Engineer: The target is an HTH arsR-type domain-containing protein from Persicobacteraceae, possibly just one domain of it: MSEQTNHEELLTAEQEANLEKAANMIKSIANPIRLGIVWLLKDGKEMSVSELHKGMGLDQGMVSHYIARMKAQGILNCRKEGKKNLYYIEHKKILNVFKCMKI

The starting antibody Fv has these heavy (HC) and light (LC) chains: VH: QVQLVQSGAEVRKPGASVTVSCKTSGYTRGLNPIVWVRQAPGQGLEWMGVILLGIPLTYFAQKFKGRVTLTRDTSTSTVFMELSSLRSDDTAIYYCARRSGGDGGSSESLTYAFWGQGTLVTVSS VL: DIVMTQSPLSLPVTPGEAASISCRSSQSVLSVDGEKELDWYLQKPGQSPQLLIYLASNRFTGVPHRFSGSGSGTEFTLKISRVEAEDVGVYYCMQDLDDITFGQGTKVEIK

Computed backbone of the complex, before any changes:
């Protein structure tokens, strides 16, 4: 689909999809709890639910809920190690938010 | 050398507010959850809430919602606990506590092993 | 809230005698990863609490080997194999799985 240029406001289907992806990515971390989880997992770290909830200083149920939603959204993934699930950041580009914010 | 140093003892009348500060040193980068725990005379320990030094996140025990405010000054690595509408049964020693390190590591580093010296708050008419 | 119930609440001991403190939780303190999120603290007279045991059975750095912890599910025990005068104080169990709660405390004193 070619871009219509007479009105600078028209977007191609690809540009609209990319804007929607960007909006969803920002929404998925626009919460202090989600940002804290991403912070703990930065630099290639992998952590269990127990380590994450204690690292946040918040109860397991609350943190586990956010982890599950972030995994469903493709932000996090996990691998099994023994009886534990170790979570990690799957889409590492989300870490650029911290770079821009000096975090 | 993780340390937590609290402000001095306070005396207040019922209905007033009080603020206790807790300055931490050592490893202060990262999220650094700081919990607040109080102990009435002759009584046990009661958790009040948590504030993260690294991001603007607080969470309060249900009993204290609406009366406790936790704030932070990241430039001085200091957290503040304000308790409002004071009652005589708020007379207690107030403690801050934290874990030893930054953003994870061993299970031992995720414990609340480091406590401030305590701040006596006395509420009397 | 998870209610933590300690027994006994008062424990007079003779120096060199063993001591045992029990802690029961109203719900399991087992995490989804299988960790027992139960810690033990000692508060000596006039002092801040100090951590003794974390995750039910691990001694914190510097804690003497006479202290040991055990248990699972909702029942946990702290043992002191040979009580010394410096062990006097109030012992608290604490769970950190949910909103932090402490047991009522067990006062250990020399008789």
């Amino acid at each position: 689909m070619s871009e219509q240029t007479n009105h600078e406001e028209l977007l191609t289907a690809e540009q609209e999809a990319n804007l929607e992806k960007a909006a969803n990515m920002i929404k998925s971390i626009a919460n202090p709890i989600r940002l804290g989880i991403v912070w703990l997992l930065k630099d290639g770290k992998e952590m269990s639910v127990s380590e994450l909830h204690k690292g946040m200083g918040l109860d397991q149920g609350m943190v586990s809920h956010y982890i599950a939603r972030m995994k469903a959204q493709g932000i996090l993934n996990c691998r099994k190690e023994g009886k534990k699930n170790l979570y990690y950041i799957e889409h590492k580009k989300i870490l650029n938010v911290f770079k821009c914010m000096k975090i | 050398q993780v340390q937590l140093v609290q402000s001095g003892a306070e005396v207040r009348k019922p209905g007033a507010s009080v603020t206790v500060s807790c300055k931490t040193s050592g490893y202060t980068r990262g999220l650094n959850p700081i919990v607040w725990v109080r102990q009435a005379p002759g009584q046990g320990l009661e958790w009040m809430g948590v504030i993260l030094l690294g991001i603007p996140l607080t969470y309060f025990a249900q009993k204290f919602k609406g009366r406790v405010t936790l704030t932070r000054d990241t430039s001085t690595s200091t957290v503040f606990m304000e308790l409002s509408s004071l009652r005589s049964d708020d007379t207690a020693i107030y403690y801050c506590a934290r874990r030893s390190g930054g953003d994870g590591g061993s299970s031992e580093s995720l414990t609340y092993a480091f406590w401030g010296q305590g701040t006596l708050v006395t509420v009397s008419s | 809230d998870i209610v933590m119930t300690q027994s006994p609440l008062s424990l007079p001991v003779t120096p060199g005698e063993a001591a045992s403190i029990s802690c029961r939780s109203s719900q399991s303190v087992l995490s989804v990863d299988g960790e027992k999120e139960l810690d033990w603290y000692l508060q000596k007279p006039g002092q801040s609490p100090q951590l003794l045991i974390y995750l039910a059975s691990n001694r914190f750095t510097g804690v003497p080997h006479r202290f040991s912890g055990s248990g699972s599910g909702t029942e946990f025990t702290l043992k002191i194999s040979r009580v010394e005068a410096e062990d006097v104080g109030v012992y608290y169990c604490m769970q950190d799985l949910d909103d932090i709660t402490f047991g009522q405390g067990t006062k250990v004193e020399i008789k």

Where does it sit?

Analyst: On a mostly helical surface. The HC covers a largely hydrophobic patch including target Ile33, Trp39, Leu40 and Leu58, while the LC faces a more polar stretch from Ser48 to Gln60. Numbering is sequential along each chain, and residues without HC or LC belong to the target. All structures and binding effects here come from computation, not measurement.

Engineer: Take the starting design as the reference. LC Leu97, in CDR-L3, rests against Gln60, and their backbones share a hydrogen bond. What does glutamine in place of LC Leu97 do?

Analyst: Predicted binding is weaker. Both contacts persist, while the salt bridge to Lys54 passes from LC Glu35 to LC Asp96. The local contacts don't explain the decline.

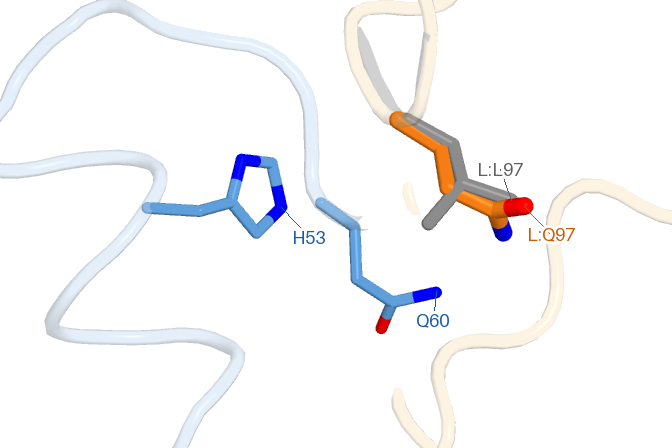
Glutamine in place of LC Leu97 near His53 and Gln60, with the old side chain gray, the new one orange and target residues blue. Only one of the repeated predictions is pictured each time, with dashes for its possible hydrogen bonds; the text goes by what most predictions agree on, which may be fewer bonds.

Engineer: HC Ser107, in CDR-H3, has no lasting contact with the target. What about glycine in place of it?

Analyst: Predicted binding is essentially unchanged. Glycine makes no lasting contact either, though HC Arg99 picks up Lys54. The serine side chain probably contributes little.

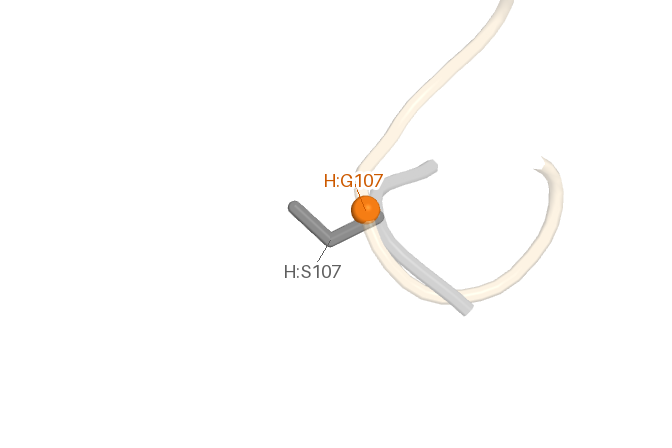
Glycine in place of HC Ser107, with no target residue close enough to draw.

Engineer: Phenylalanine in place of HC Tyr112, which just grazes Gly57 from the same loop?

Analyst: The predicted effect is negative. That faint contact fades and LC Glu35 loses its salt bridge to Lys54, although HC Val50 and HC Arg99 gain contacts. The hydroxyl may help organize the loops, but the cause is unclear.

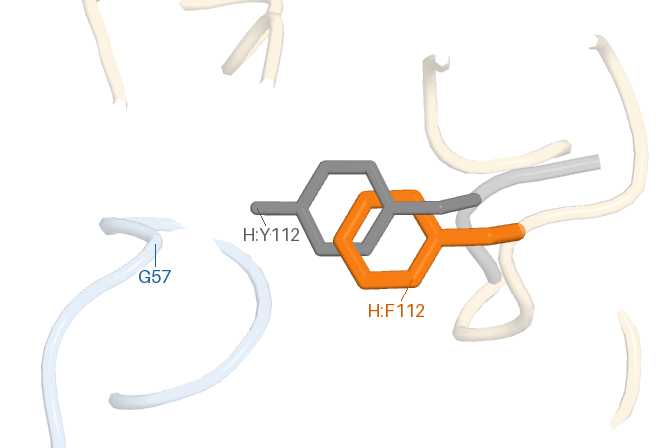
Phenylalanine in place of HC Tyr112, near Gly57.

Engineer: LC Asp33, in CDR-L1, hydrogen-bonds to the Ser48 and Ser50 side chains and the Val49 and Ser50 backbone, and lies against Lys84. How does asparagine in place of it fare?

Analyst: Predicted affinity falls sharply, and the mutant cannot be placed reliably on the target. A carboxylate accepts hydrogen bonds through both oxygens and suits the start of a helix. Asparagine loses the charge and turns one acceptor into a donor, which likely breaks the network.

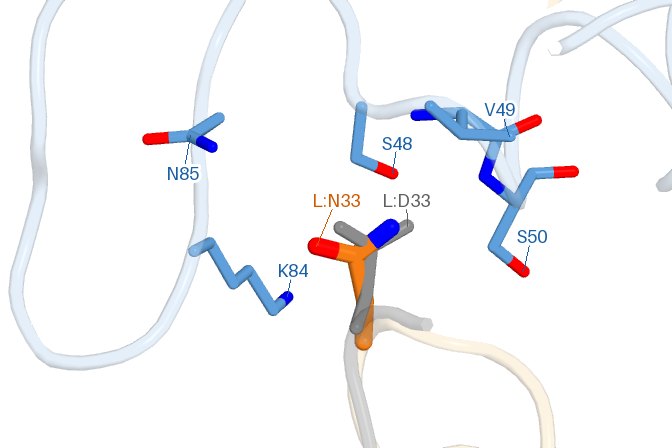
Asparagine in place of LC Asp33, beside Ser48, Val49, Ser50 and Lys84.

Engineer: HC Asp103, in CDR-H3, hydrogen-bonds to Trp39 and touches Leu40. Suppose we have phenylalanine in place of it.

Analyst: Predicted binding is reduced. The ring meets Leu40, Lys45 and Met47, but that extra packing apparently fails to repay the lost polar interaction.

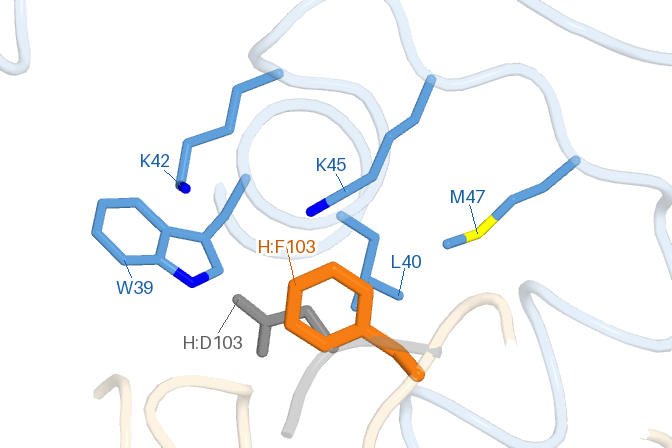
Phenylalanine in place of HC Asp103, near Trp39, Leu40, Lys45 and Met47.

Engineer: LC Asp99, in CDR-L3, sits near another negative charge, target Asp59. What happens with proline in place of LC Asp99?

Analyst: Predicted affinity rises, and this mutant becomes the reference. Proline packs against Asp59, and HC Arg99 gains a hydrogen bond to the Lys54 backbone. The ring plausibly adds contact and shapes the loop while removing a repelling charge.

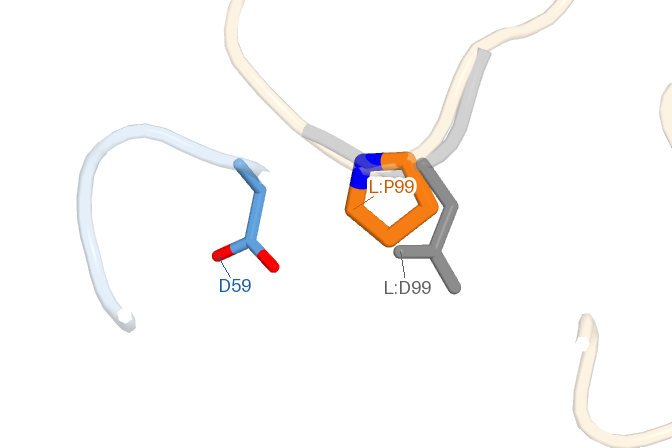
Proline in place of LC Asp99, beside Asp59.

Engineer: Its neighbor LC Asp98 is also close to Asp59. And glycine in place of LC Asp98?

Analyst: Predicted binding is stronger, so the reference now carries both substitutions. Glycine only brushes Asp59, and HC Asp103 settles against Leu40. Less repulsion and a freer backbone may both help.

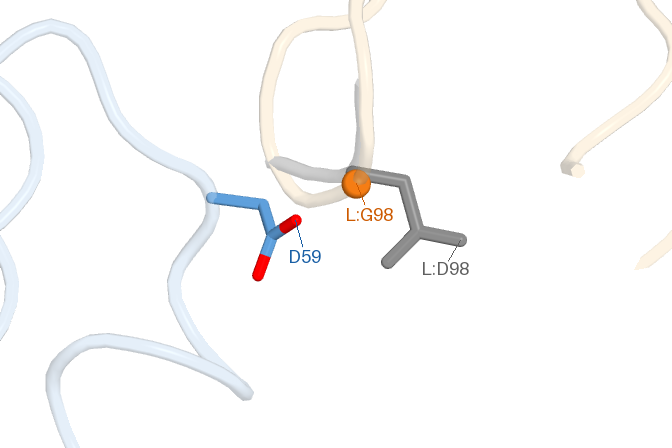
Glycine in place of LC Asp98, near Asp59.

Engineer: What about serine in place of LC Pro99, which now lies against Asp59?

Analyst: The predicted effect is strongly negative. Serine makes no steady contact, LC Glu37 loses its hydrogen bond to His53, and HC packing rearranges. Serine is uncharged too, so proline's shape and rigidity seem to matter beyond charge removal.

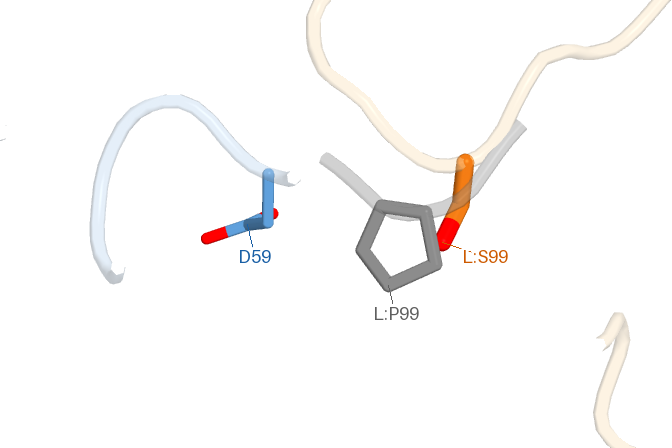
Serine in place of LC Pro99, near Asp59.

Engineer: LC Glu37, in CDR-L1, hydrogen-bonds to His53 and presses against it and Lys54. Aspartate in place of LC Glu37?

Analyst: Predicted affinity holds about level, and the reference stays. The shorter acid exchanges those contacts for a salt bridge with Lys54, apparently an even trade.

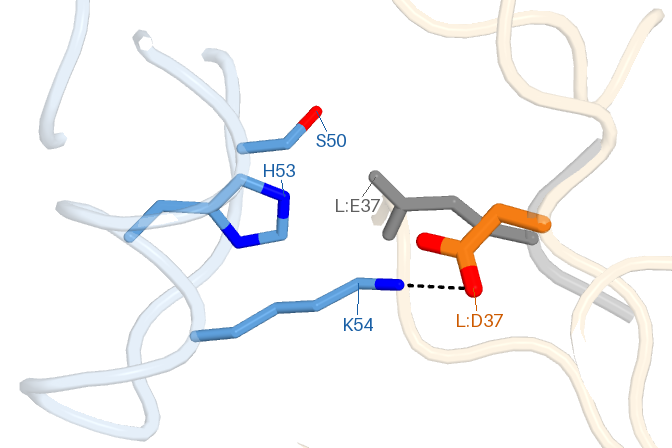
Aspartate in place of LC Glu37, near Ser50, His53 and Lys54.

Engineer: How about alanine in place of LC Asp96, a CDR-L3 residue skimming His53 and Lys54?

Analyst: The predicted effect is about neutral. Alanine only grazes His53 and Asp59, suggesting this peripheral charge is dispensable.

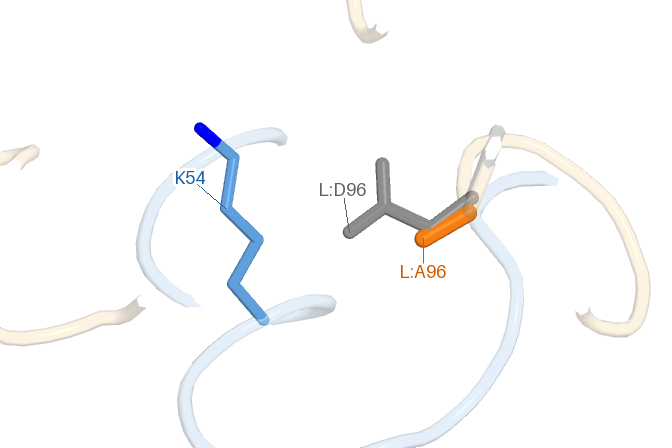
Alanine in place of LC Asp96, near Lys54.

Engineer: LC Gly98 has only its light contact with Asp59. What does asparagine in place of it give?

Analyst: Weaker predicted binding. Contact with Asp59 stays faint, and HC Asp103 leaves Leu40. Both aspartate and neutral asparagine trail glycine, so the loop may favor its small size or flexibility.

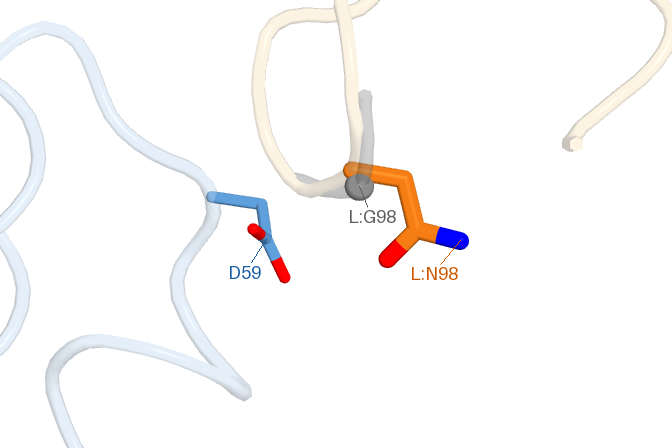
Asparagine in place of LC Gly98, near Asp59.

Engineer: LC Val32, in CDR-L1, nestles against Val49 and Gln60, and its backbone hydrogen-bonds to Gln60. Leucine in place of LC Val32?

Analyst: Predicted binding is much the same. Leucine loses Val49 but keeps both Gln60 contacts, so a slightly larger aliphatic group seems tolerated.

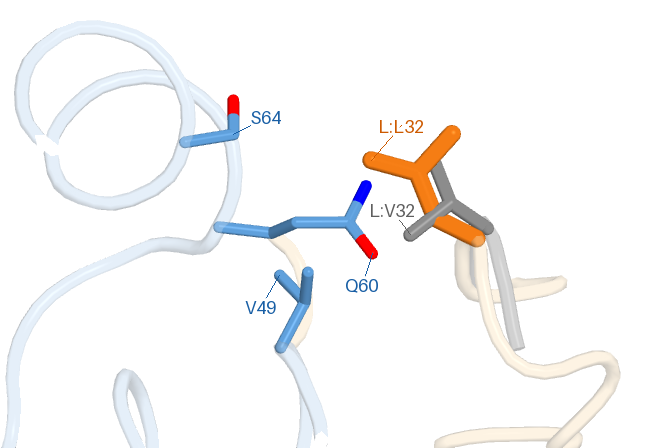
Leucine in place of LC Val32, near Val49, Gln60 and Ser64.

Engineer: And phenylalanine in place of LC Val32, at that same spot by Val49 and Gln60?

Analyst: Predicted affinity falls. The ring keeps Gln60 and reaches Ser64, while HC Arg99 loses its bond to the Lys54 backbone. Leucine also gives up Val49, so aromatic bulk is the likelier culprit.

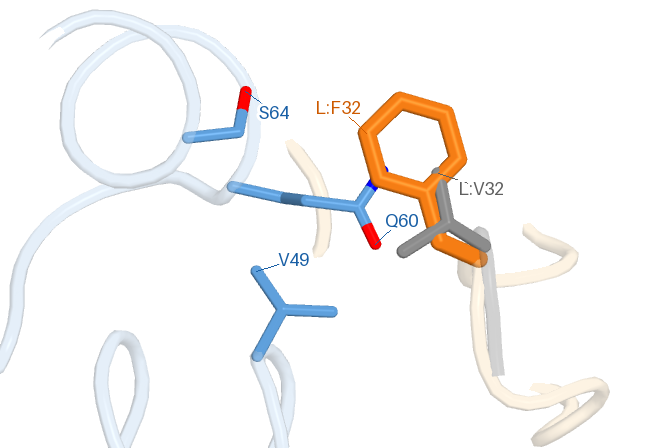
Phenylalanine in place of LC Val32, near Val49, Gln60 and Ser64.

Engineer: HC Leu52, in CDR-H2, rests on Met56. What comes of tryptophan in place of it?

Analyst: Predicted binding is reduced. Tryptophan hydrogen-bonds to the Met56 backbone and reaches Leu58, and two LC acids gain salt bridges to Lys54. However, HC Leu57 loses Leu58, so the large ring may crowd out better packing.

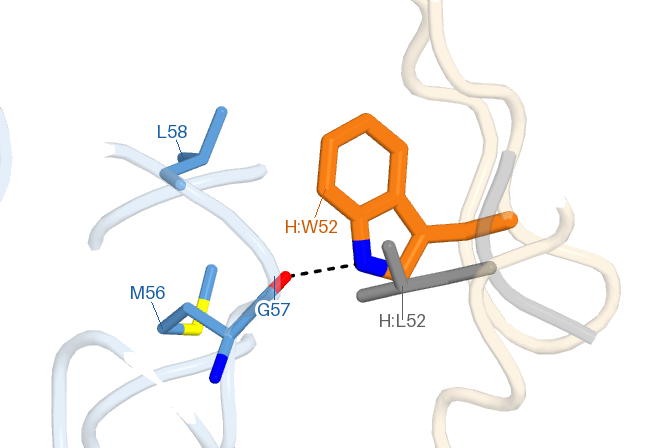
Tryptophan in place of HC Leu52, beside Met56, Gly57 and Leu58.

Engineer: HC Leu57 itself covers Pro32, Ile33 and Leu58. Lysine in place of HC Leu57?

Analyst: The predicted effect is negative. Lysine retains only Ile33, and neighboring HC contacts shift. A flexible, charged side chain probably suits this nonpolar patch poorly.

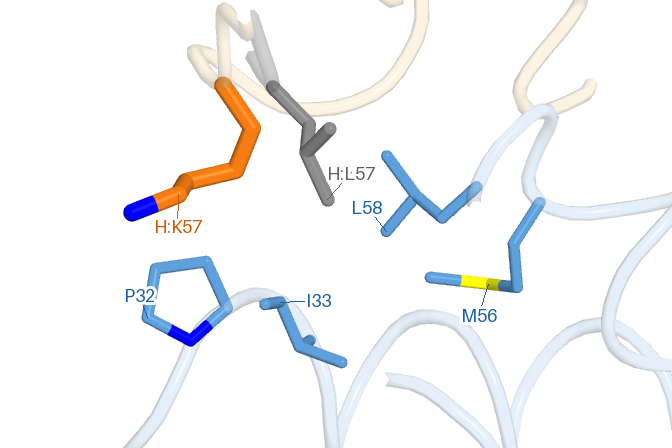
Lysine in place of HC Leu57, near Pro32, Ile33 and Leu58.

Engineer: With LC Gly98 present, what about aspartate in place of LC Pro99, the residue packed against Asp59?

Analyst: Predicted binding is far weaker. The two negative charges are neighbors again, and HC Asp103 leaves Leu40. Given the serine mutant, losing the ring probably matters alongside any repulsion.

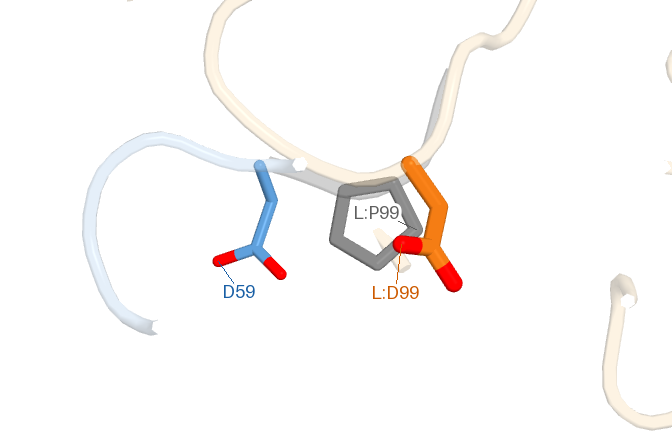
Aspartate in place of LC Pro99, beside Asp59.

Engineer: LC Leu55, in CDR-L2, hardly reaches Lys54. Tryptophan in place of it?

Analyst: Predicted binding is about unchanged, so the reference stands. Tryptophan lies against Lys54, which also gains salt bridges from LC Glu37 and LC Asp96. Why these additions bring no benefit is unclear.

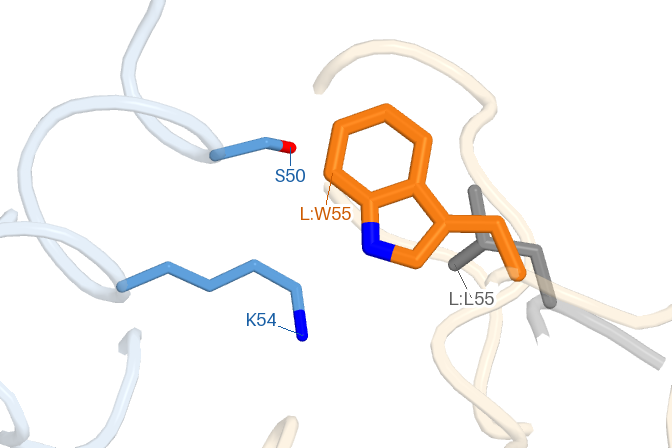
Tryptophan in place of LC Leu55, near Ser50 and Lys54.

Engineer: What about leucine in place of LC Asp33, with its hydrogen bonds to Ser48, Val49 and Ser50?

Analyst: Predicted affinity drops steeply, and no dependable binding arrangement emerges. Leucine's side chain cannot accept hydrogen bonds. Together with asparagine, this suggests the site needs the carboxylate itself.

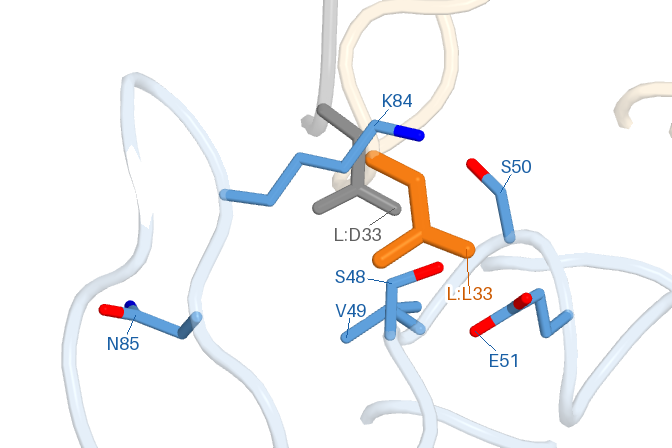
Leucine in place of LC Asp33, overlaid on the reference's pose near Ser48, Val49, Ser50 and Lys84.

Engineer: Which design comes out best overall?

Analyst: The one with glycine in place of LC Asp98 and proline in place of LC Asp99. Its predicted binding is far stronger than the starting design's, with a confidently modelled interface.

Its sequence is: VH: QVQLVQSGAEVRKPGASVTVSCKTSGYTRGLNPIVWVRQAPGQGLEWMGVILLGIPLTYFAQKFKGRVTLTRDTSTSTVFMELSSLRSDDTAIYYCARRSGGDGGSSESLTYAFWGQGTLVTVSS VL: DIVMTQSPLSLPVTPGEAASISCRSSQSVLSVDGEKELDWYLQKPGQSPQLLIYLASNRFTGVPHRFSGSGSGTEFTLKISRVEAEDVGVYYCMQDLGPITFGQGTKVEIK

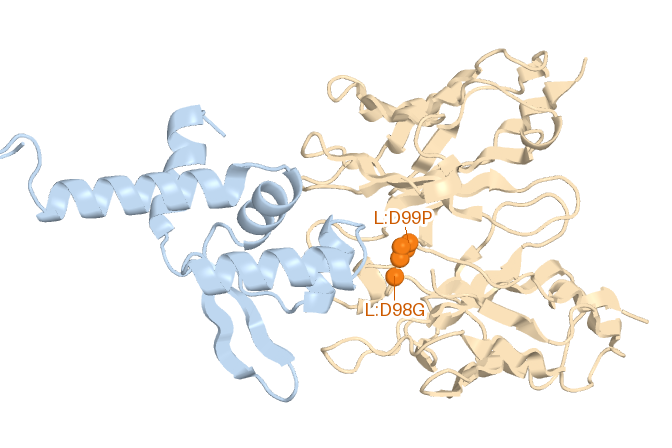
The whole final complex, with the target pale blue, the binder pale orange and the substituted side chains as orange spheres.

Engineer: So what does this target want from a binder?

Analyst: The predictions favor aspartate at LC 33, bonding to the Ser48–Ser50 stretch, and glycine then proline at LC 98 and 99, opposite Asp59. Around Gln60, they favor leucine at LC 97 and valine or leucine at LC 32. On the HC, they favor leucines at 52 and 57 for the hydrophobic patch, tyrosine at 112, and aspartate at 103, which pairs with Lys45 in the final model.

They disfavor acids at LC 98 and 99, neutral replacements for LC Asp33, lysine against the hydrophobic patch, and aromatic bulk at LC 32, HC 52 or HC 103. Extra contacts alone do not ensure stronger predicted binding.